# Fitting a nanobody loop to a cupin strand

How does a binder grip a surface where aromatic rings sit beside carboxylates and exposed backbone? Covering the rings is favorable, but each polar group that loses its water needs a new partner. That is the problem posed by this site on the (S)-ureidoglycine aminohydrolase cupin domain-containing protein of Aspergillus flavus.

Here is the target: MSVGFSHHANADKDNAEKPISCDFFRLEKGSPLVHTYMCDEMKIITKGEFQISDETGQTVSAKPGDVFYFPRGTKATYTTESYGVGFYVWLFHSRRSDEC

And here is our starting binder, a 126-residue nanobody: EVQLVESGGGLVQAGDSLRLSCTASGRTFSAYRTAWFRQAPGKEREFVSVIIWRNGRTDYADSVRGRFSISADSAKNTVYLQMNSLKPEDTAVYYCAVGNLKIVRLRLGEDDFQHWGQGTQVTVSS

The predicted pose of the binder on its target:
Amino acid sequence: MSVGFSHHANADKDNAEKPISCDFFRLEKGSPLVHTYMCDEMKIITKGEFQISDETGQTVSAKPGDVFYFPRGTKATYTTESYGVGFYVWLFHSRRSDEC
Amino acid sequence: EVQLVESGGGLVQAGDSLRLSCTASGRTFSAYRTAWFRQAPGKEREFVSVIIWRNGRTDYADSVRGRFSISADSAKNTVYLQMNSLKPEDTAVYYCAVGNLKIVRLRLGEDDFQHWGQGTQVTVSS
């Protein structure tokens, strides 16, 4: 159920070949959040906690200070017993929204 | 079920070399990384080395860098740890461990590895 809101930022709005983007997200306890990574992404957990799995079916616990790399194409599932906040950075091209 | 079996441990003299093997048995198992950890008497288990299957990248604890070398033979589902210039401080039970997640934590710890072997003893006498 609960899906956090985000605050999108793009560090380069010109026609840069590899613009970098970043945002925060928050997840409340509830239905799992399933996300397929269209782009390589780096993420740090800043508050709360998550349980994170990918399509291999194994799960890792994530605590504040943990940094993760999500390869492009990964399908991740996030759950939390309370709430969690992460900050993430990725390559994003608005002109090629389906590709990185 | 996947089982990991370490072998190659033993008693050696300081300065000797030894090669450990870690073989996955049972059904074919696609791991993203395989690591060696070790535990000396009275100490916590510590990271030794890791190999990433997809691209062959390796990493080592500072205490073994330059002396130990990790490699893989995918045809045999086996990872090796070549240990050169052994010191008494290398005495420990050596464990191999496999991580299945595509997601990569920046600093890998024991929690990033889902399957563990039973360990093999390495003893280095002075």

Every structure and every effect on binding that follows is computed rather than measured. Residues are numbered sequentially along each chain, without an antibody scheme.

At the outset, the binder works through CDR3. Its Val104 and Leu106 pair backbone to backbone with target Tyr69 and Val67, its Ile103 lies against target Asp54, Phe68 and Phe70, and its Lys102 and Arg105 form salt bridges with target Glu55 and Asp66, respectively. Each trial is made from the best design so far, which we call the parent sequence, and is compared with it.

## 1. Position 100

Given proline in place of Asn100, the variant is expected to fall far short of the parent sequence in binding the target. This CDR3 asparagine rests against target Gln58; with proline, the binder cannot be reliably placed. Proline removes a backbone NH and restricts the chain, so it may distort the loop here. We keep asparagine.

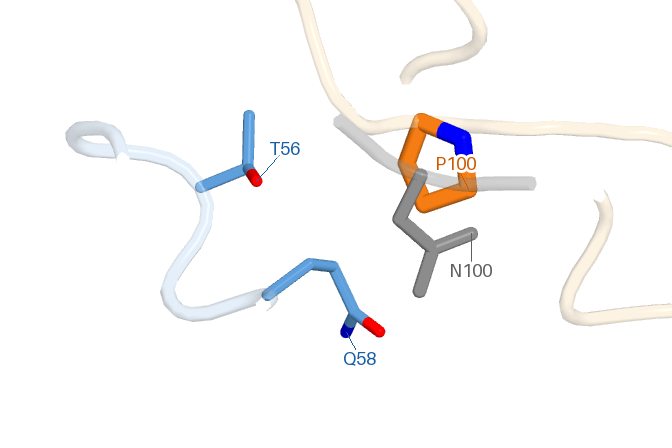
Proline (orange) in place of binder Asn100 (gray), with target Thr56 and Gln58 in blue. In every panel, a dashed line is a polar contact in that particular model; the text goes by what most predictions agree on, which may be fewer bonds.

## 2. Positions 32 and 101

Swap in histidine in place of Tyr32 and serine in place of Leu101, and the nanobody ends up a stronger predicted binder. In CDR3, leucine lies against target Asp54, Gln58 and Val60. Serine stays against Gln58, hydrogen bonds to it through the backbone, and also hydrogen bonds to Asp54. A hydroxyl plausibly suits that carboxylate better than a hydrocarbon does. In CDR1, Tyr32 only grazes target Thr56, and histidine makes no lasting contact.

Nearby, binder Asn100 gains contact with target Thr56 and a backbone hydrogen bond to Gln58. Binder Lys102 shifts its packing from target Glu55 to Pro71, while binder Val104 loses its packing against target Tyr69. This trial cannot divide the credit, and both substitutions go forward.

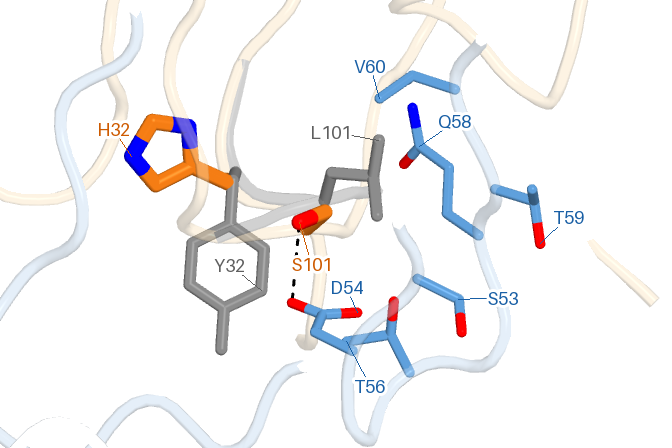
Serine in place of Leu101 and histidine in place of Tyr32, with target residues including Asp54, Thr56, Gln58 and Val60.

## 3. Position 105

Per the model, binding with tyrosine in place of Arg105 moves sharply downward relative to the parent sequence. This CDR3 arginine forms a salt bridge with target Asp66, hydrogen bonds to the backbone of Ser61 and leans on Phe68. Tyrosine would remove a like-charge encounter with target Lys63, but it cannot supply the salt bridge, which may be why no dependable complex emerges. Arginine stays.

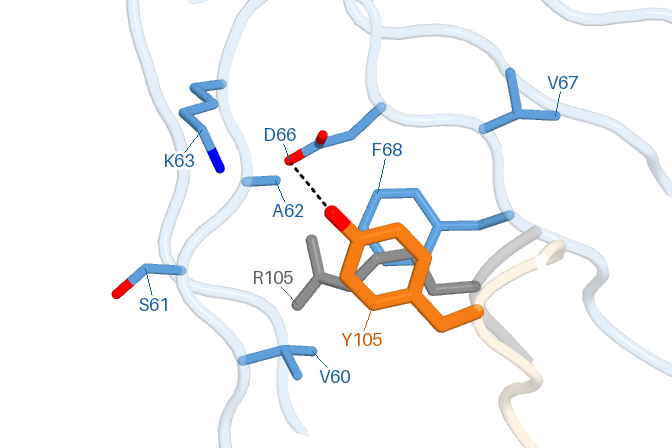
Tyrosine in place of Arg105, with target residues including Ser61, Lys63, Asp66 and Phe68.

## 4. Position 102

As for proline in place of Lys102, predicted binding improves. This CDR3 position gives up its salt bridge with target Glu55 and keeps its contact with Pro71.

The neighbors rearrange. Target Gln58 gains hydrogen bonds with binder Arg33 and the Ile103 backbone, and loses those with the backbones of Asn100 and Ser101. Contact with target Thr56 passes from Asn100 to Ser101. Perhaps proline holds the loop in a useful shape, which can be worth more than an exposed salt bridge. It joins the parent sequence.

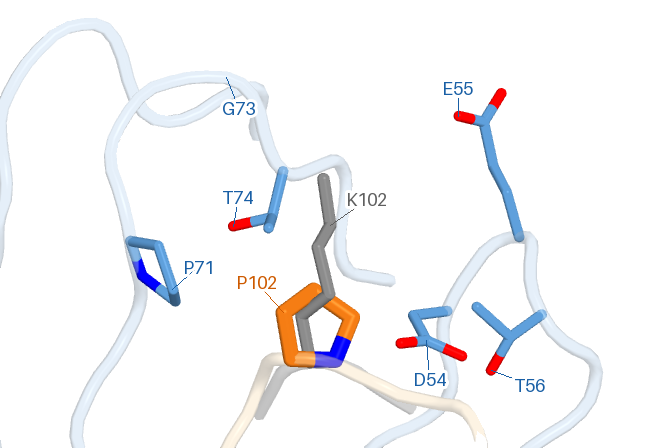
Proline in place of Lys102, with target residues including Glu55, Pro71 and Thr74.

## 5. Position 31

Given isoleucine in place of Ala31, the variant is expected to roughly equal the parent sequence in binding. Neither side chain at this CDR1 position holds a contact with the target, so the added hydrocarbon apparently has nothing to cover. We retain alanine.

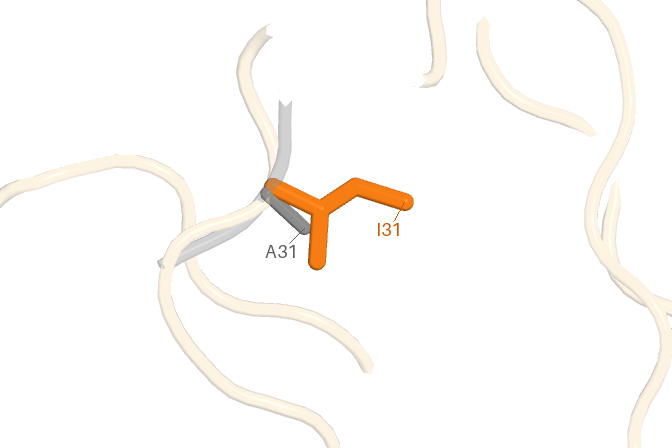
Isoleucine in place of Ala31, with no target residue near enough to draw.

## 6. Position 57

Put methionine in place of Arg57, and the nanobody ends up a much weaker binder in the model. Neither residue at this CDR2 position steadily touches the target. Elsewhere, binder Arg33 and Ile103 lose their hydrogen bonds to target Gln58, and binder Ser101 leaves target Thr56, although Ile103 picks up target Phe68. The effect seems indirect, and the contacts do not reveal its origin. Arginine remains.

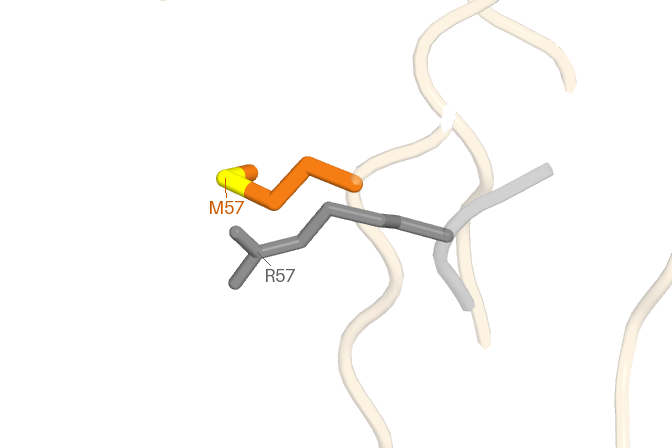
Methionine in place of Arg57, with no target residue near enough to draw.

## 7. Position 103

Per the model, threonine in place of Ile103 sends binding far below that of the parent sequence. This CDR3 isoleucine nestles against target Asp54, Phe70 and Thr74, and its backbone hydrogen bonds to Gln58. The threonine variant finds no convincing placement. Threonine keeps the branched shape but is smaller and polar, probably a poor match for an aromatic ring. We keep isoleucine.

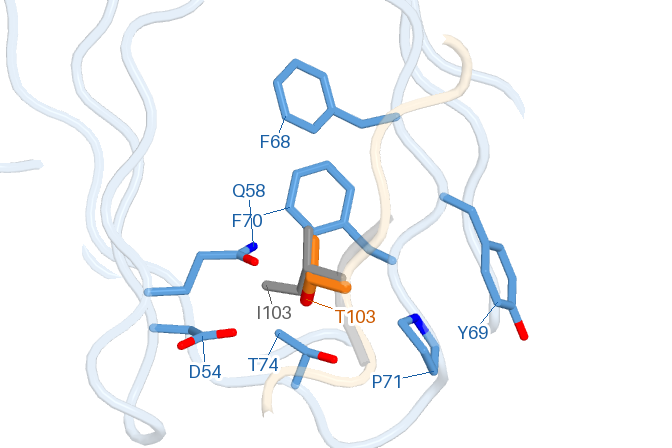
Threonine in place of Ile103, with target residues including Asp54, Gln58, Phe70 and Thr74.

## 8. Position 101

With leucine in place of Ser101, predicted binding suffers badly. Serine hydrogen bonds to target Asp54 and fits against Thr56 and Gln58; leucine has no hydroxyl to offer, and its complex is too uncertain to read. This reversal isolates the value of serine, which stays. Recall that leucine is accommodated in the starting design, so the loop carrying Pro102 may be less tolerant of it.

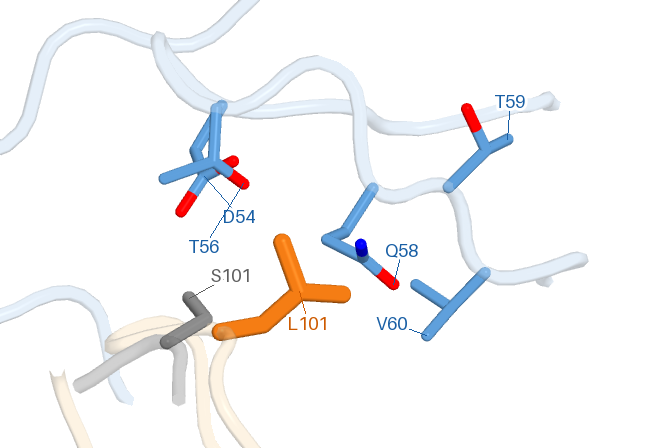
Leucine in place of Ser101, with target residues including Asp54, Thr56 and Gln58.

## 9. Position 29

Given serine in place of Phe29, the variant is expected to surpass the parent sequence in binding the target. Neither residue makes a persistent target contact, so the interface offers no explanation. Removing a bulky ring might change how CDR1 settles, but that is conjecture. Serine is carried forward.

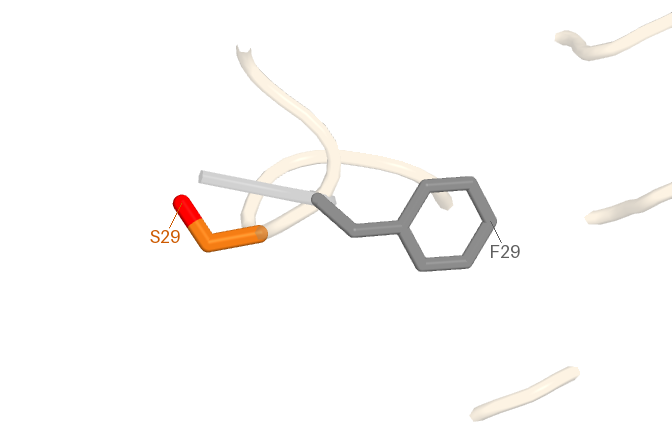
Serine in place of Phe29, with no target residue near enough to draw.

## 10. Positions 57 and 109

Swap in methionine in place of Arg57 and arginine in place of Gly109, and we end up with a far weaker predicted binder. In CDR3, the new arginine forms a salt bridge with target Asp66, where glycine has no regular partner. Position 57 remains out of contact.

Binder Ile103 trades packing against target Asp54 for Phe68, while binder Arg33 and Ser101 lose target Gln58 and Thr56, respectively. Trial 6 makes methionine the likelier cause. Neither substitution is kept.

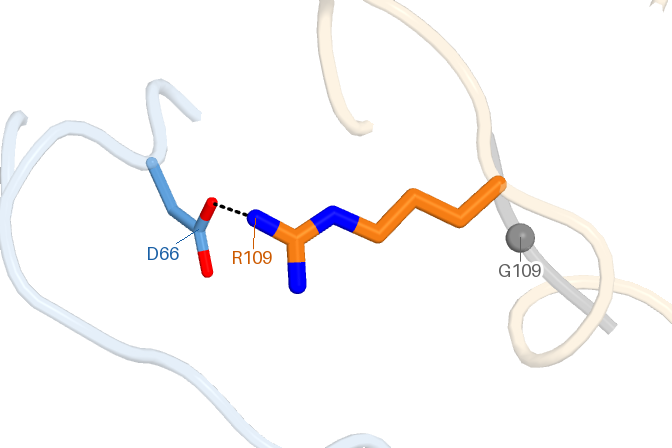
Arginine in place of Gly109, with target Asp66.

## 11. Position 33

Per the model, binding with alanine in place of Arg33 drops steeply from that of the parent sequence. Arginine reaches from CDR1 to hydrogen bond with target Gln58. A methyl group cannot do that, and the variant has no trustworthy bound arrangement. Arginine may also support the neighboring loop, so the bond need not be the whole explanation. We keep it.

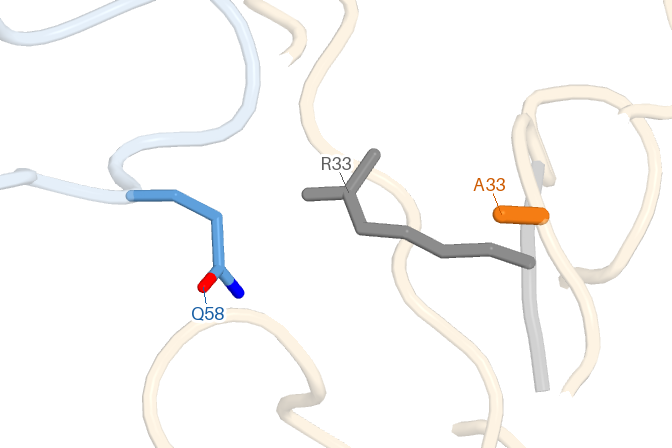
Alanine in place of Arg33, with target Gln58.

## 12. Position 57

On the matter of methionine in place of Arg57, now alone in the parent sequence carrying Ser29, modelled binding suffers greatly. The position still has no stable target partner. As in trial 6, binder Arg33 and Ile103 lose their bonds to target Gln58, and Ser101 loses target Thr56.

Binder Arg54, Ile103 and Gln114 gain contacts with target Pro71, Phe68 and Gln58, respectively, apparently without compensating. Methionine is thus enough for a large predicted loss without Arg109, and we discard it.

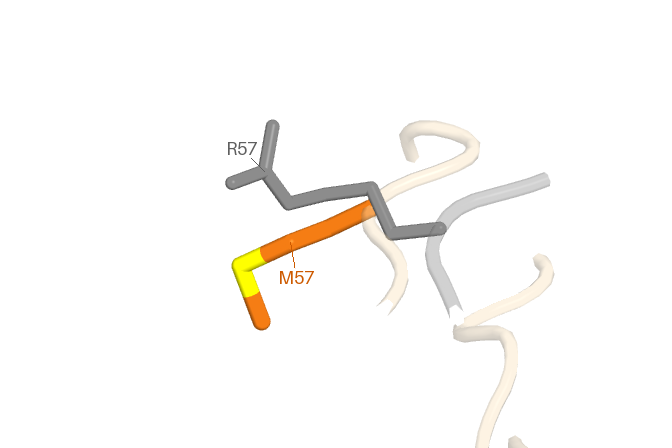
Methionine in place of Arg57, with no target residue close enough to appear.

## 13. Position 101

Given threonine in place of Ser101, the variant is expected to bind far less well than the parent sequence. Serine's side chain now hydrogen bonds to both target Asp54 and Gln58. Threonine keeps the Asp54 bond, but bonds to Gln58 through its backbone and no longer rests on Thr56.

Target Gln58 exchanges hydrogen bonds with binder Arg33 and Ile103 for bonds with the backbones of Asn100 and Asp112. Asn100 also takes up target Thr56, and binder Asp111 loses target Val60. One extra methyl group seems enough to crowd this polar corner. Serine stays.

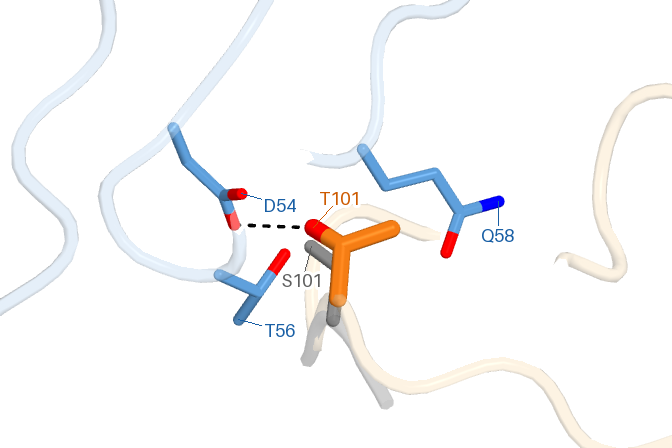
Threonine in place of Ser101, with target Asp54, Thr56 and Gln58.

## 14. Positions 57 and 100

Introduce methionine in place of Arg57 and threonine in place of Asn100, and the nanobody ends up a much weaker binder by prediction. Position 57 stays off the target. Asn100 only brushes target Thr56, and threonine is similarly tentative with Asp54, Thr56 and Gln58.

Binder Arg54, Pro102 and Ile103 gain packing against target Pro71, Asp54 and Phe68, respectively. However, binder Arg33 loses its hydrogen bond, and Ser101 its packing against target Thr56 and Gln58. Methionine alone could account for the result, so we learn little about threonine. Neither goes forward.

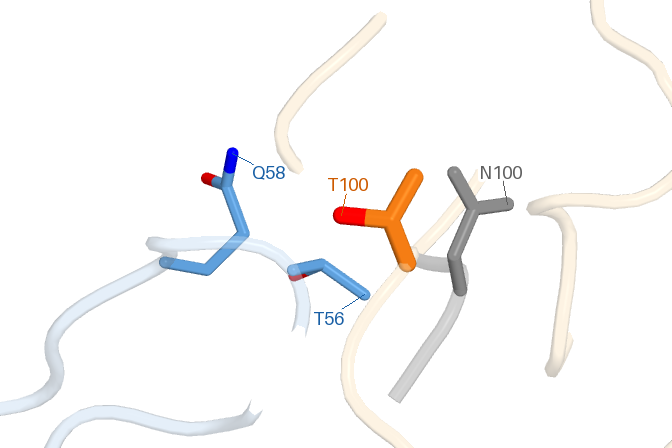
Threonine in place of Asn100, with target Thr56 and Gln58.

## 15. Position 103

Per the model, leucine in place of Ile103 moves binding sharply downward from the parent sequence. Leucine preserves the contacts with target Asp54 and Phe70 and the backbone bond to Gln58, but touches Phe68 instead of Thr74. Binder Gln114 even gains a hydrogen bond to target Gln58. Such modest changes hardly explain so large a loss, though the position of the side chain's branch may matter. We retain isoleucine.

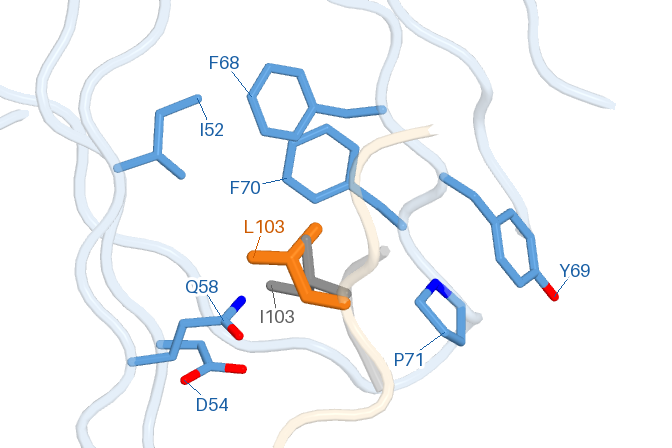
Leucine in place of Ile103, with target residues including Asp54, Gln58, Phe68 and Phe70.

## 16. Positions 52 and 57

As for leucine in place of Ile52 together with methionine in place of Arg57, predicted binding suffers heavily. Neither CDR2 position engages the target consistently, before or after. Binder Arg54 gains target Pro71, and Gln114 bonds to target Gln58, but binder Arg33, Ser101 and Ile103 lose the same contacts as in trial 12. Leucine does not rescue methionine, and its own effect is unresolved. Both are dropped.

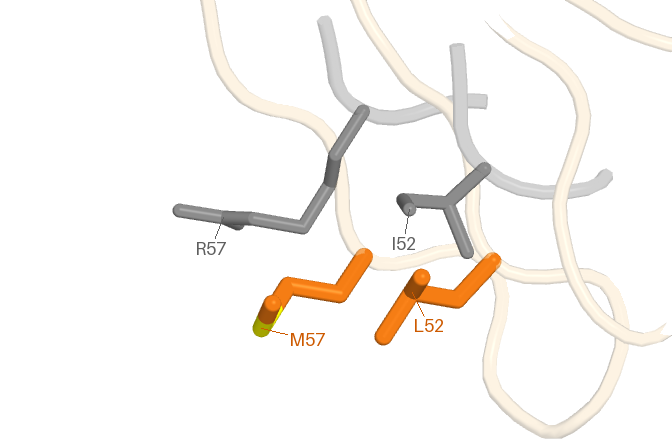
Leucine in place of binder Ile52 and methionine in place of Arg57, with no target residue near enough to draw.

## 17. Position 114

Given leucine in place of Gln114, the variant is expected to bind about as well as the parent sequence. This CDR3 glutamine lies against target Gln58, whereas leucine merely skims Thr56 and Gly57. Binder Asn100 gains contact with target Thr56, and Ile103 loses its backbone bond to target Gln58. The position looks peripheral, and with no clear gain, glutamine stays.

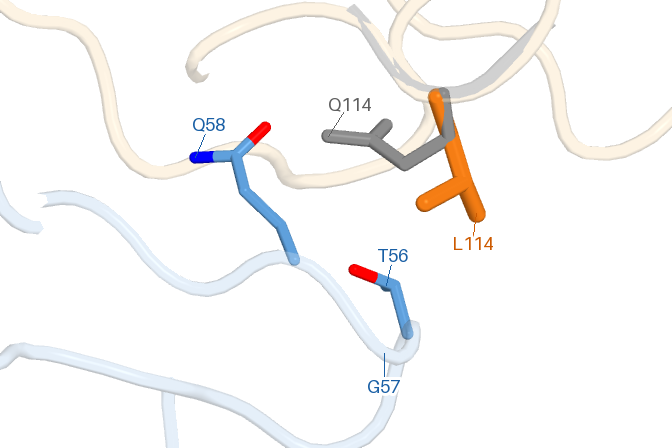
Leucine in place of Gln114, with target Thr56, Gly57 and Gln58.

## 18. Positions 108 and 109

Swap in proline in place of Leu108 and arginine in place of Gly109, and the nanobody is predicted to bind much like the parent sequence. In CDR3, position 108 has no settled target contact either way, while Arg109 again adds a salt bridge with target Asp66. Binder Gln114 gains a hydrogen bond to target Gln58, Arg33 and Ile103 lose theirs, and Ser101 leaves target Thr56.

Notice that these same losses accompany Met57 in trials 6 and 12, so they may not by themselves explain its cost. Neither substitution is adopted.

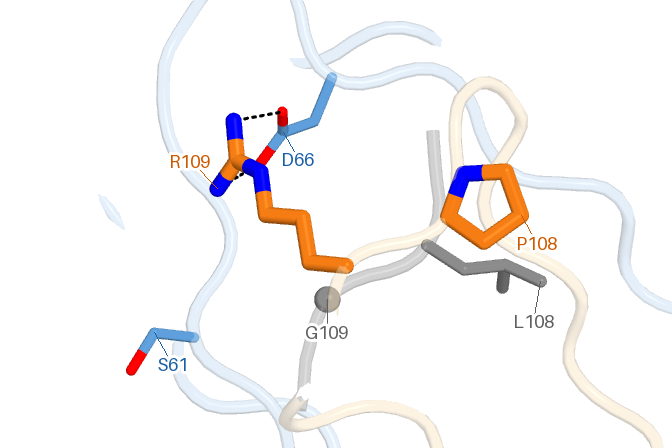
Proline in place of Leu108 and arginine in place of Gly109, with target Ser61 and Asp66.

## The resulting design

The best design overall comes from trial 9: EVQLVESGGGLVQAGDSLRLSCTASGRTSSAHRTAWFRQAPGKEREFVSVIIWRNGRTDYADSVRGRFSISADSAKNTVYLQMNSLKPEDTAVYYCAVGNSPIVRLRLGEDDFQHWGQGTQVTVSS

It carries Ser29, His32, Ser101 and Pro102. It is predicted to bind far better than the starting nanobody, with moderate confidence in the modelled interface.

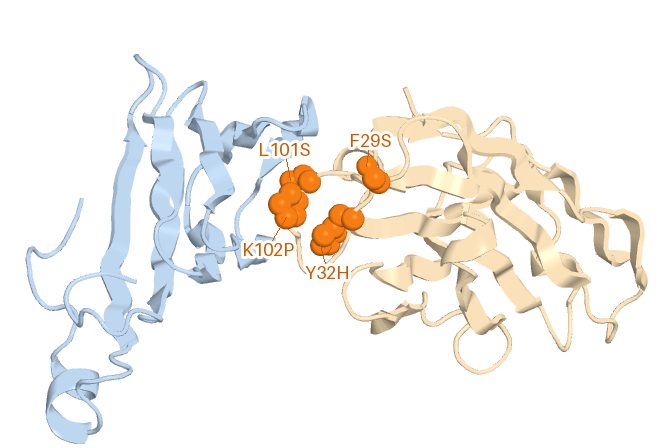
The whole final complex, with the target in pale blue, the binder in pale orange and the side chains that differ from the start as orange spheres.

## What this target wants

The predictions favor a CDR3 that pairs its backbone, at Val104 and Leu106, with the target strand bearing Tyr69 and Val67. They favor a small, unbranched hydroxyl side chain at binder position 101 for target Asp54 and Gln58, and proline at 102 against target Pro71 and Thr74. Position 103 does best with isoleucine against target Phe70, and 105 with arginine for target Asp66, Phe68 and the Ser61 backbone. Around this core, binder Arg33 and Gln114 meet target Gln58, and binder Asp111 meets target Val60 and Ser61. Away from the contacts, Ser29 and Arg57 are favored in the binder for reasons that remain unclear.

Extra hydrocarbon at binder position 31 or 114 brings no predicted gain, nor does either variant with a second salt bridge to target Asp66. The predictions argue against proline at 100, alanine at 33, methionine at 57 and tyrosine at 105. At 101 and 103, they disfavor both leucine and threonine, which suggests that this site asks for a particular shape as well as a suitable polarity.